# Editing an antibody Fv against a MarR regulatory protein

Target, regulatory protein MarR from Cellulosilyticum: MAKQVAVDIQEIGPSKFIFAVLHVLANKIQGVADRGPGDISLKQWLLVIMILQFEEEPPTLTQVSEALGSSRQNVKQLALKLLDKGLIKMEKDSNDARILRLRVCPKCYEYFRGKLVYQEHFLELLYKDIPEEEIKVTARCLQRLLENIIKMEELVNGGYEI

Starting Fv: VH: DVQLQESGPGLVKPSQSLSLTCTVTGYINIKRQDTNWIRQFPGNKLEWMGYIAIRNFTGYNPSLKSRISITRDTSKNQFFLQLNSVTTEDTATYYCAIQDYKKSYWGQGTLVTVSA VL: DIVLTQSPTIMSVSPGEKVTLTCSASSSINKFMLYWYQQKPGSSPKVWIYSSSKLASGVPARFSGSGSGTSYSLTISSMEAEDAASYFCLQIGNKTNTFGGGTKLELK

Structure prediction before any mutation:
Amino acid sequence: MAKQVAVDIQEIGPSKFIFAVLHVLANKIQGVADRGPGDISLKQWLLVIMILQFEEEPPTLTQVSEALGSSRQNVKQLALKLLDKGLIKMEKDSNDARILRLRVCPKCYEYFRGKLVYQEHFLELLYKDIPEEEIKVTARCLQRLLENIIKMEELVNGGYEI
Amino acid sequence: DVQLQESGPGLVKPSQSLSLTCTVTGYINIKRQDTNWIRQFPGNKLEWMGYIAIRNFTGYNPSLKSRISITRDTSKNQFFLQLNSVTTEDTATYYCAIQDYKKSYWGQGTLVTVSA
Amino acid sequence: DIVLTQSPTIMSVSPGEKVTLTCSASSSINKFMLYWYQQKPGSSPKVWIYSSSKLASGVPARFSGSGSGTSYSLTISSMEAEDAASYFCLQIGNKTNTFGGGTKLELK
Repeated sequence: MAKQVAVDIQEIGPSKFIFAVLHVLANKIQGVADRGPGDISLKQWLLVIMILQFEEEPPTLTQVSEALGSSRQNVKQLALKLLDKGLIKMEKDSNDARILRLRVCPKCYEYFRGKLVYQEHFLELLYKDIPEEEIKVTARCLQRLLENIIKMEELVNGGYEI
Repeated sequence: DVQLQESGPGLVKPSQSLSLTCTVTGYINIKRQDTNWIRQFPGNKLEWMGYIAIRNFTGYNPSLKSRISITRDTSKNQFFLQLNSVTTEDTATYYCAIQDYKKSYWGQGTLVTVSA
Repeated sequence: DIVLTQSPTIMSVSPGEKVTLTCSASSSINKFMLYWYQQKPGSSPKVWIYSSSKLASGVPARFSGSGSGTSYSLTISSMEAEDAASYFCLQIGNKTNTFGGGTKLELK
């Protein structure tokens, strides 16, 4: 097991600690998940999950990109890999042929179903020995950080310099 | 609290279709759940029949595939079983169920007898 | 398609005895997708053990589960009267689910 650089919450405080470790934690989670069984990456999996959040109609590339916080080009590359595996389809919008919509195939659900218990076990290990109250507080904090970063994006897009 | 309740005719004639409704109440919304039909024969053997899940994806027991249809109405929080061309061998207690990773929710079961 | 075989069909056990129930799969299955259900007469089945070895909420500590590949077991360290029930294994597959034939556990 590789040694980790220690980041001490007592030395830098909770807000700076969260800021410093979010990227590192995301990379480590991806590294562990990508060594698991199956032939799609965590990012490809998250794309599938995001497509499934859109209940009324299949989402556009732009809608999924905004929801994931990733560029349209990055999302398109992930989508093309899933398309090549027959797990999604990219279809032209019925009203505007310049718009591509992403739809999950039945084959994807069967693949996902075979991995759902593995993913529940993965989360169980990740949250092992963490009290439910700490998980709830953390989730609320992360939700509010998402709200704040969206506001910051609006400011920067409007010309505000950070 | 979550409750599942099966409803439908308790007696069906051979060669006809068996139709059952599962009504789900409580905090669970079936839209994103694996919702299942299971039957239990006289003599206690359990048989998984099939599921319907997100985007109405279905999976069926191969032994029933030509005769079974599972559908749902998420606006009423209900899902349905249709089993065509029944015989006396289809006499069983029919359960609806939702499977979670750590637990499952089952109805009380309804006996369906197939008899001339 | 996976076949789960449970034997014996009926087992009679005296109070205090150790009980081992077996579930054999026709080909290797994922142990995280292997469940045990308990069913008492007049009631629907309940998840008793999930992920082959983890106890569902409220299940007494005398129960345990183990196994991998094609061979799985449920163990009761000391039989009690309330443990008399039918026990079924279940595997969840990619396309389909499969129940074992069940073992009826009786108090001698």

The Fv sits on a mostly helical site formed by target residues Ile51 to Glu55 and parts of the stretch from Val104 to Glu124. Binder residues are marked HC (heavy chain) or LC (light chain), and unmarked residues belong to the target. Numbering is sequential along each chain and follows no antibody scheme.

All structures and outcomes here are computed, and none is measured. Each step edits the parent, meaning the best design so far.

## 1. HC p.Tyr51Phe

HC Tyr51, in CDR-H2, rests against target Tyr109 and Arg113. What happens when it loses its hydroxyl?

Prediction: The variant ranks far worse, and the parent stays. The complex cannot be modelled reliably, so contacts offer no explanation. The hydroxyl may help position the ring or its neighbours.

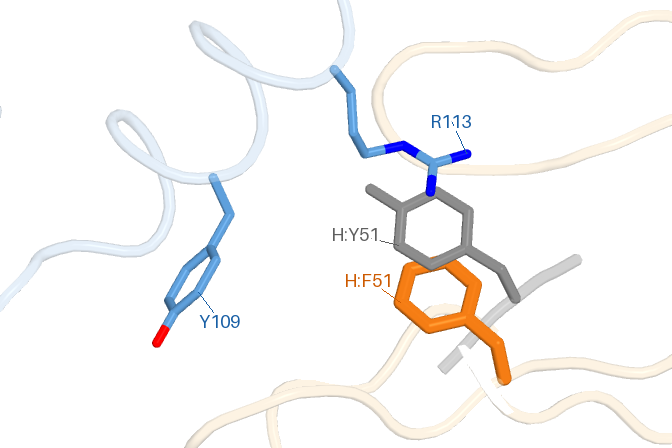
HC p.Tyr51Phe, with the old side chain in gray, the new one in orange, and target Tyr109 and Arg113 in blue. In every panel, a dashed line is a polar contact in that particular model; the description keeps to bonds found in a majority of the models.

## 2. LC p.Lys54Arg and LC p.Thr96Trp

LC Lys54, in CDR-L2, forms a salt bridge with target Glu124, while LC Thr96, in CDR-L3, only grazes Arg113. What do larger side chains do here?

Prediction: The pair is predicted to be tolerated, with no clear gain, and is not kept. The arginine preserves the salt bridge and adds contact with target His121. The tryptophan still only grazes Arg113.

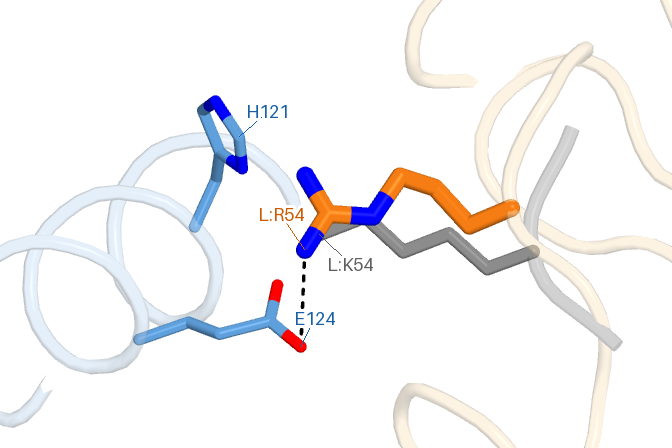
LC p.Lys54Arg beside target His121 and Glu124.

## 3. HC p.Asp100Tyr and LC p.Thr96Arg

HC Asp100, in CDR-H3, has no consistent target contact, and LC Thr96 just brushes Arg113. How does the design fare with both replaced?

Prediction: It is a better predicted binder and becomes the parent. Neither new residue makes a firm contact in this model, although HC Tyr101 now lies against target Glu124. The more positive net charge may suit this glutamate-rich site, but neither edit can be credited alone.

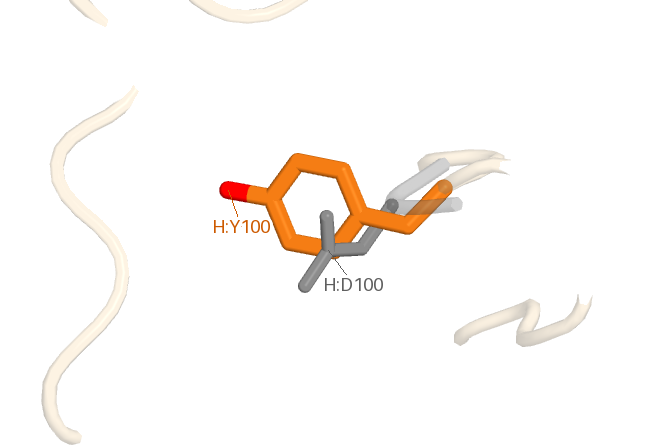
HC p.Asp100Tyr, with no target residue near enough to be drawn.

## 4. LC p.Asn97Met

LC Asn97, in CDR-L3, hydrogen-bonds to target Arg113. What follows when methionine takes its place?

Prediction: Predicted affinity falls, and the edit is dropped. Methionine finds no lasting contact. The likely cost is the amide, whose oxygen is a good hydrogen-bond acceptor for arginine.

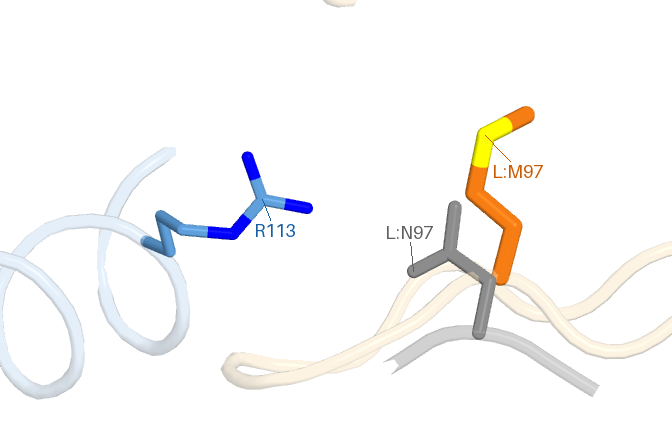
LC p.Asn97Met beside target Arg113.

## 5. HC p.Tyr101Arg and LC p.Tyr35Pro

HC Tyr101, in CDR-H3, lies against target Val117, Glu120 and Glu124, hydrogen-bonding to the last. LC Tyr35, in CDR-L1, scarcely reaches Val117. What is the effect of replacing both tyrosines?

Prediction: The result is a poorer predicted binder and is set aside. The arginine touches Glu120 and forms a salt bridge with Glu124 but leaves Val117, and the proline has no stable contact. Lost ring packing or a backbone distorted by proline could each be responsible.

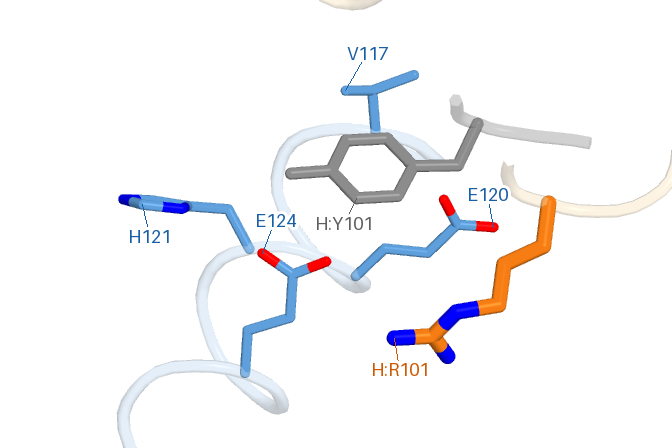
HC p.Tyr101Arg with target Val117, Glu120, His121 and Glu124.

## 6. HC p.Phe57Ile

HC Phe57, in CDR-H2, covers target Val104, Cys105, Pro106 and Tyr109. How does a branched aliphatic side chain compare?

Prediction: The edit is predicted to be damaging and is not kept. Isoleucine retains Pro106 and Tyr109 but loses Val104 and Cys105, suggesting that this patch needs the ring's reach as well as its hydrophobicity.

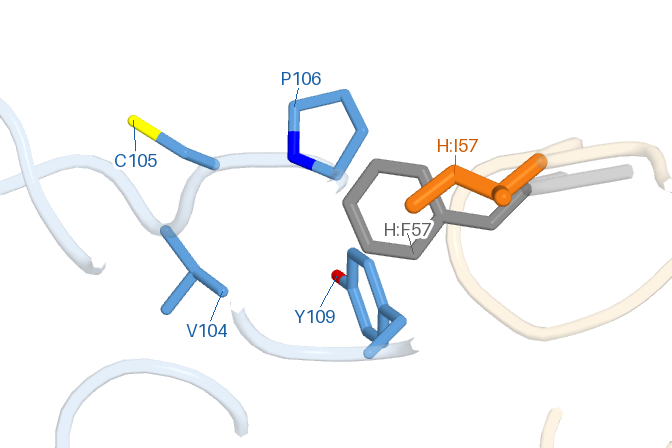
HC p.Phe57Ile with target Val104, Cys105, Pro106 and Tyr109.

## 7. HC p.Asp34Ser

HC Asp34, in CDR-H1, hydrogen-bonds to target Tyr109 and forms a salt bridge with Arg113. What does a small, neutral residue do here?

Prediction: The design ranks about the same, so the parent stands. Serine only skims both partners. Aspartate's bonds may do little more than repay the cost of removing its charge from water.

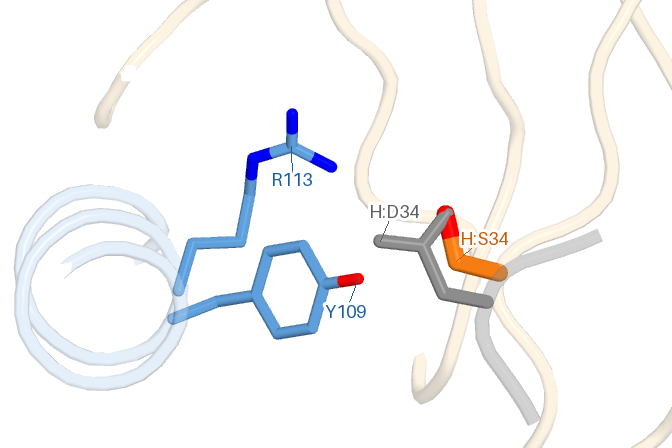
HC p.Asp34Ser near target Tyr109 and Arg113.

## 8. HC p.Asp34Glu

HC Asp34 still bonds to target Tyr109 and Arg113 in the parent. What if the acid is one carbon longer?

Prediction: Predicted affinity rises, and the edit is carried forward. Glutamate keeps the hydrogen bond and salt bridge while also packing against both partners. Since serine matches aspartate, the benefit probably comes from reach and fit more than from charge alone.

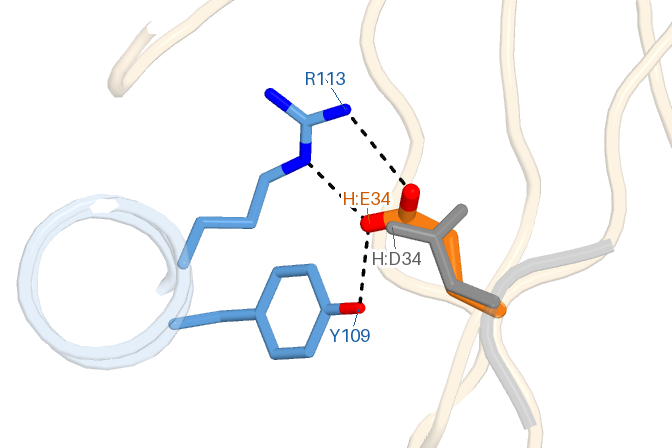
HC p.Asp34Glu near target Tyr109 and Arg113.

## 9. LC p.Met33Ser

LC Met33, in CDR-L1, sits against target Gly114 and Val117. How does shortening it to serine affect the design?

Prediction: Predicted affinity is about level, and the edit is not adopted. Serine has no regular target contact, and HC Glu34 stops packing against Tyr109. These contacts appear to contribute little.

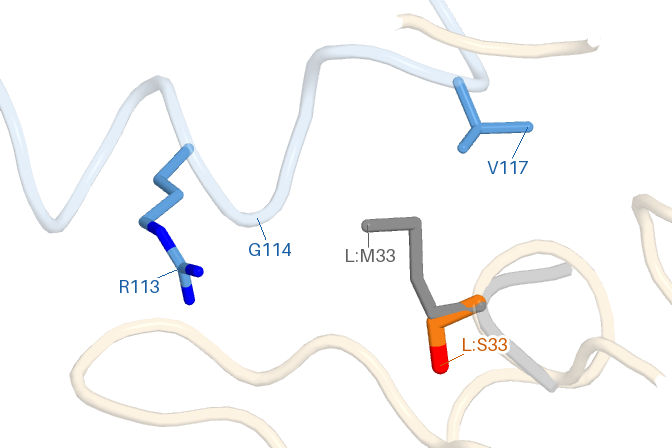
LC p.Met33Ser with target Arg113, Gly114 and Val117.

## 10. LC p.Lys54Arg

In the current parent, LC Lys54 hydrogen-bonds to target His121. What does arginine do as a single edit?

Prediction: It is predicted to bind about as well, and lysine stays. Arginine keeps the hydrogen bond and adds packing against His121. As in step 2, the two basic residues seem interchangeable.

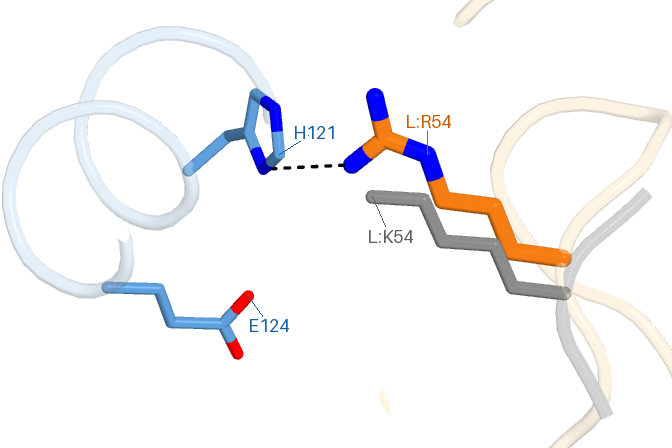
LC p.Lys54Arg near target His121 and Glu124.

## 11. HC p.Tyr101Phe

HC Tyr101 contacts target Val117, Glu120 and Glu124, with a hydrogen bond to Glu124. What comes of removing this hydroxyl?

Prediction: The edit is predicted to be tolerated, though the parent is retained. Phenylalanine keeps the packing, and LC Lys54 gains a salt bridge with Glu124. Either the ring does most of the work or the new bridge offsets the lost bond.

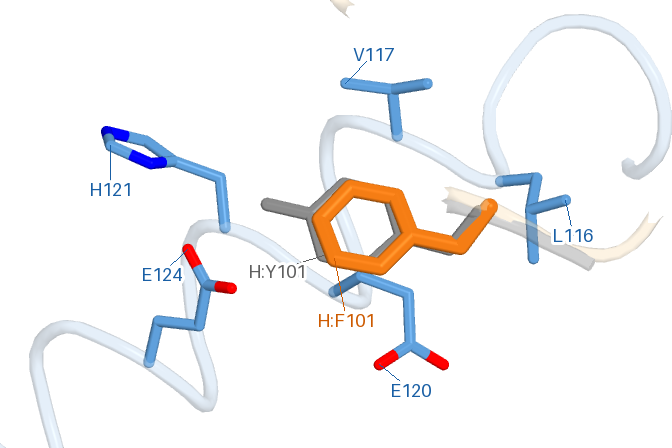
HC p.Tyr101Phe with target Leu116, Val117, Glu120, His121 and Glu124.

## 12. LC p.Ser51Asp

LC Ser51, in CDR-L2, makes only glancing contact with target Val117. How does an acid fare here?

Prediction: The edit is predicted to be advantageous and joins the parent. Aspartate hydrogen-bonds to target His121 and packs against it. That histidine also gains a hydrogen bond with HC Tyr101 and contact with LC Phe32, while losing its bond to LC Lys54. Enclosing His121 more fully probably outweighs both this loss and that of HC Glu34's packing against Tyr109.

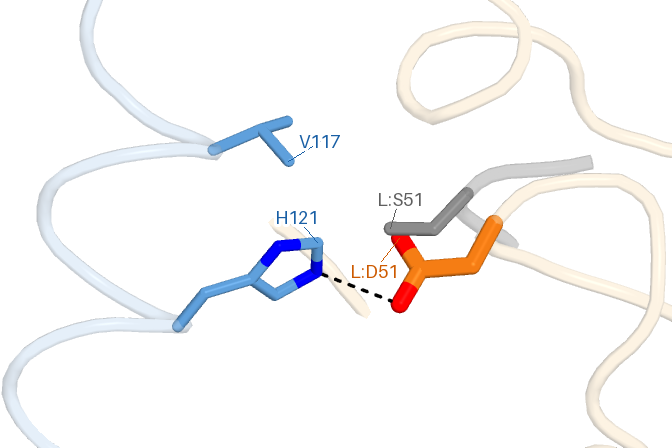
LC p.Ser51Asp beside target Val117 and His121.

## 13. LC p.Asn94Thr

LC Asn94, in CDR-L3, hydrogen-bonds through its backbone to target Arg113. What happens with threonine?

Prediction: The variant ranks level with the parent and is not kept. The bond persists, as is plausible for a contact made by the main chain.

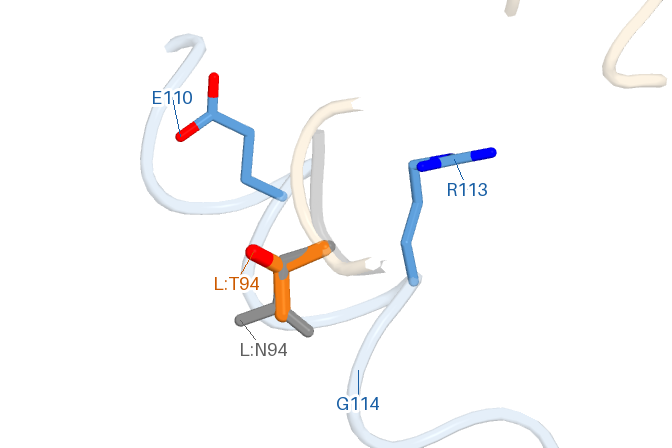
LC p.Asn94Thr with target Glu110, Arg113 and Gly114.

## 14. HC p.Tyr51Ile and LC p.Asn94Leu

HC Tyr51 leans on target Tyr109 and Arg113, and the backbone of LC Asn94 bonds to Arg113. What if both become aliphatic?

Prediction: This design is predicted to bind worse and is discarded. Isoleucine keeps only Tyr109, while leucine loses the backbone bond and merely brushes Glu110, Arg113 and Gly114. A looser hold on Arg113 is the likely cause, though each edit's share is unknown.

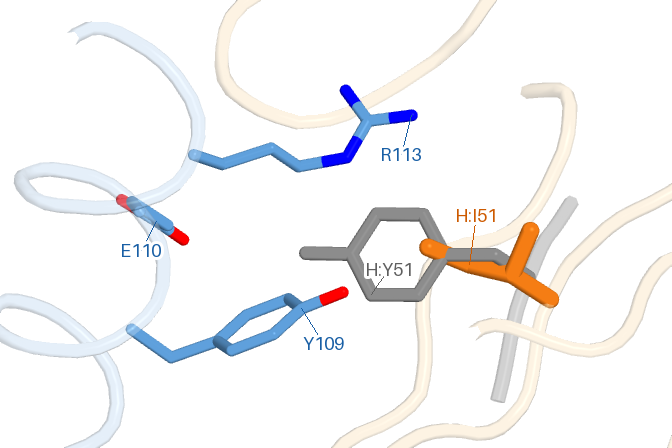
HC p.Tyr51Ile with target Tyr109, Glu110 and Arg113.

## 15. HC p.Arg32Val and LC p.Arg96Val

HC Arg32, in CDR-H1, hydrogen-bonds to the backbone of target Leu52 and forms a salt bridge with Glu55. LC Arg96 hardly meets Arg113. What results from valine at both positions?

Prediction: Predicted affinity changes little, and both arginines stay. HC Val32 has no persistent contact, and LC Val96 remains marginal. HC Glu34 also loses its packing against Arg113, and HC Arg55 its bond to the Leu52 backbone. The contacts do not explain why these losses cost so little.

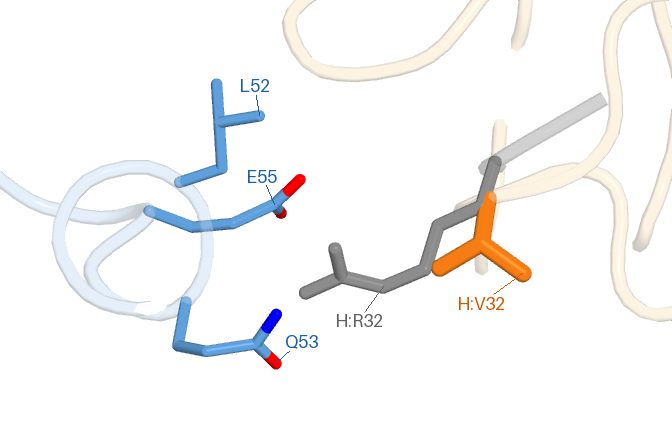
HC p.Arg32Val with target Leu52, Gln53 and Glu55.

## 16. HC p.Ile54Ser and HC p.Tyr100Pro

HC Ile54, in CDR-H2, nestles against target Leu52 and Tyr109. In this parent, HC Tyr100 contacts Leu116 and Glu120 and hydrogen-bonds to the latter. How do serine and proline compare?

Prediction: The design is a far poorer predicted binder, and the parent stands. Neither new residue holds a target contact, although HC Arg55 gains packing against Glu55. Lost hydrophobic surface is a likely cause, and proline may also reshape CDR-H3, but the two edits cannot be separated.

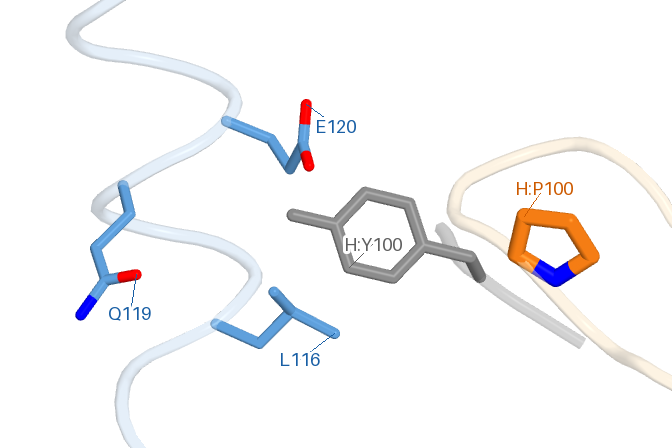
HC p.Tyr100Pro with target Leu116, Gln119 and Glu120.

## The final design

The best design is the parent from step 12, carrying HC p.Asp34Glu, HC p.Asp100Tyr, LC p.Ser51Asp and LC p.Thr96Arg. It ranks far better than the starting Fv, and its interface is predicted with confidence.

Final Fv: VH: DVQLQESGPGLVKPSQSLSLTCTVTGYINIKRQETNWIRQFPGNKLEWMGYIAIRNFTGYNPSLKSRISITRDTSKNQFFLQLNSVTTEDTATYYCAIQYYKKSYWGQGTLVTVSA VL: DIVLTQSPTIMSVSPGEKVTLTCSASSSINKFMLYWYQQKPGSSPKVWIYDSSKLASGVPARFSGSGSGTSYSLTISSMEAEDAASYFCLQIGNKRNTFGGGTKLELK

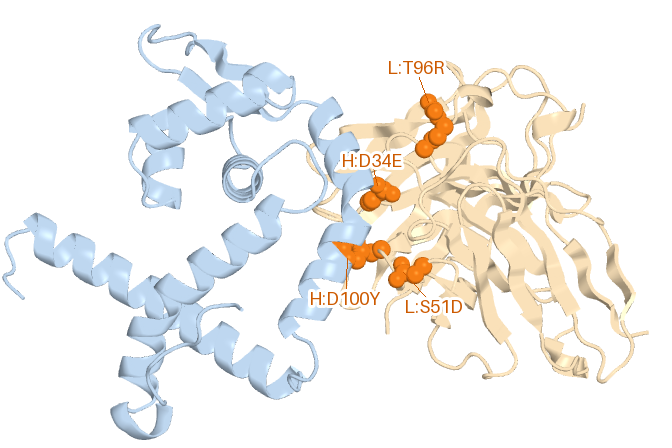
The whole final complex, with the target in pale blue, the binder in pale orange, and side chains that differ from the start as orange spheres.

## What this target wants from a binder

The predictions favor a close fit around target Tyr109 and Arg113, with tyrosine at HC 51, the longer acid glutamate at HC 34 and a hydrogen-bonding amide at LC 97. Nearby, they favor a broad ring at HC 57 to span target Val104 to Pro106.

Around target Val117 and His121, they favor aspartate at LC 51 and accept either tyrosine or phenylalanine at HC 101. A hydrophobic residue at HC 54 and tyrosine at HC 100 also appear useful, though the evidence comes only from paired edits. LC 33, LC 54, LC 96 and HC 32 tolerate the replacements tried, and LC 94 accepts threonine, which preserves its backbone bond.

The predictions argue against removing the hydroxyl at HC 51, trading the ring at HC 57 for isoleucine, or putting methionine at LC 97. They also suggest caution with proline at HC 100 or LC 35, since each appears in a pair that lowers predicted affinity.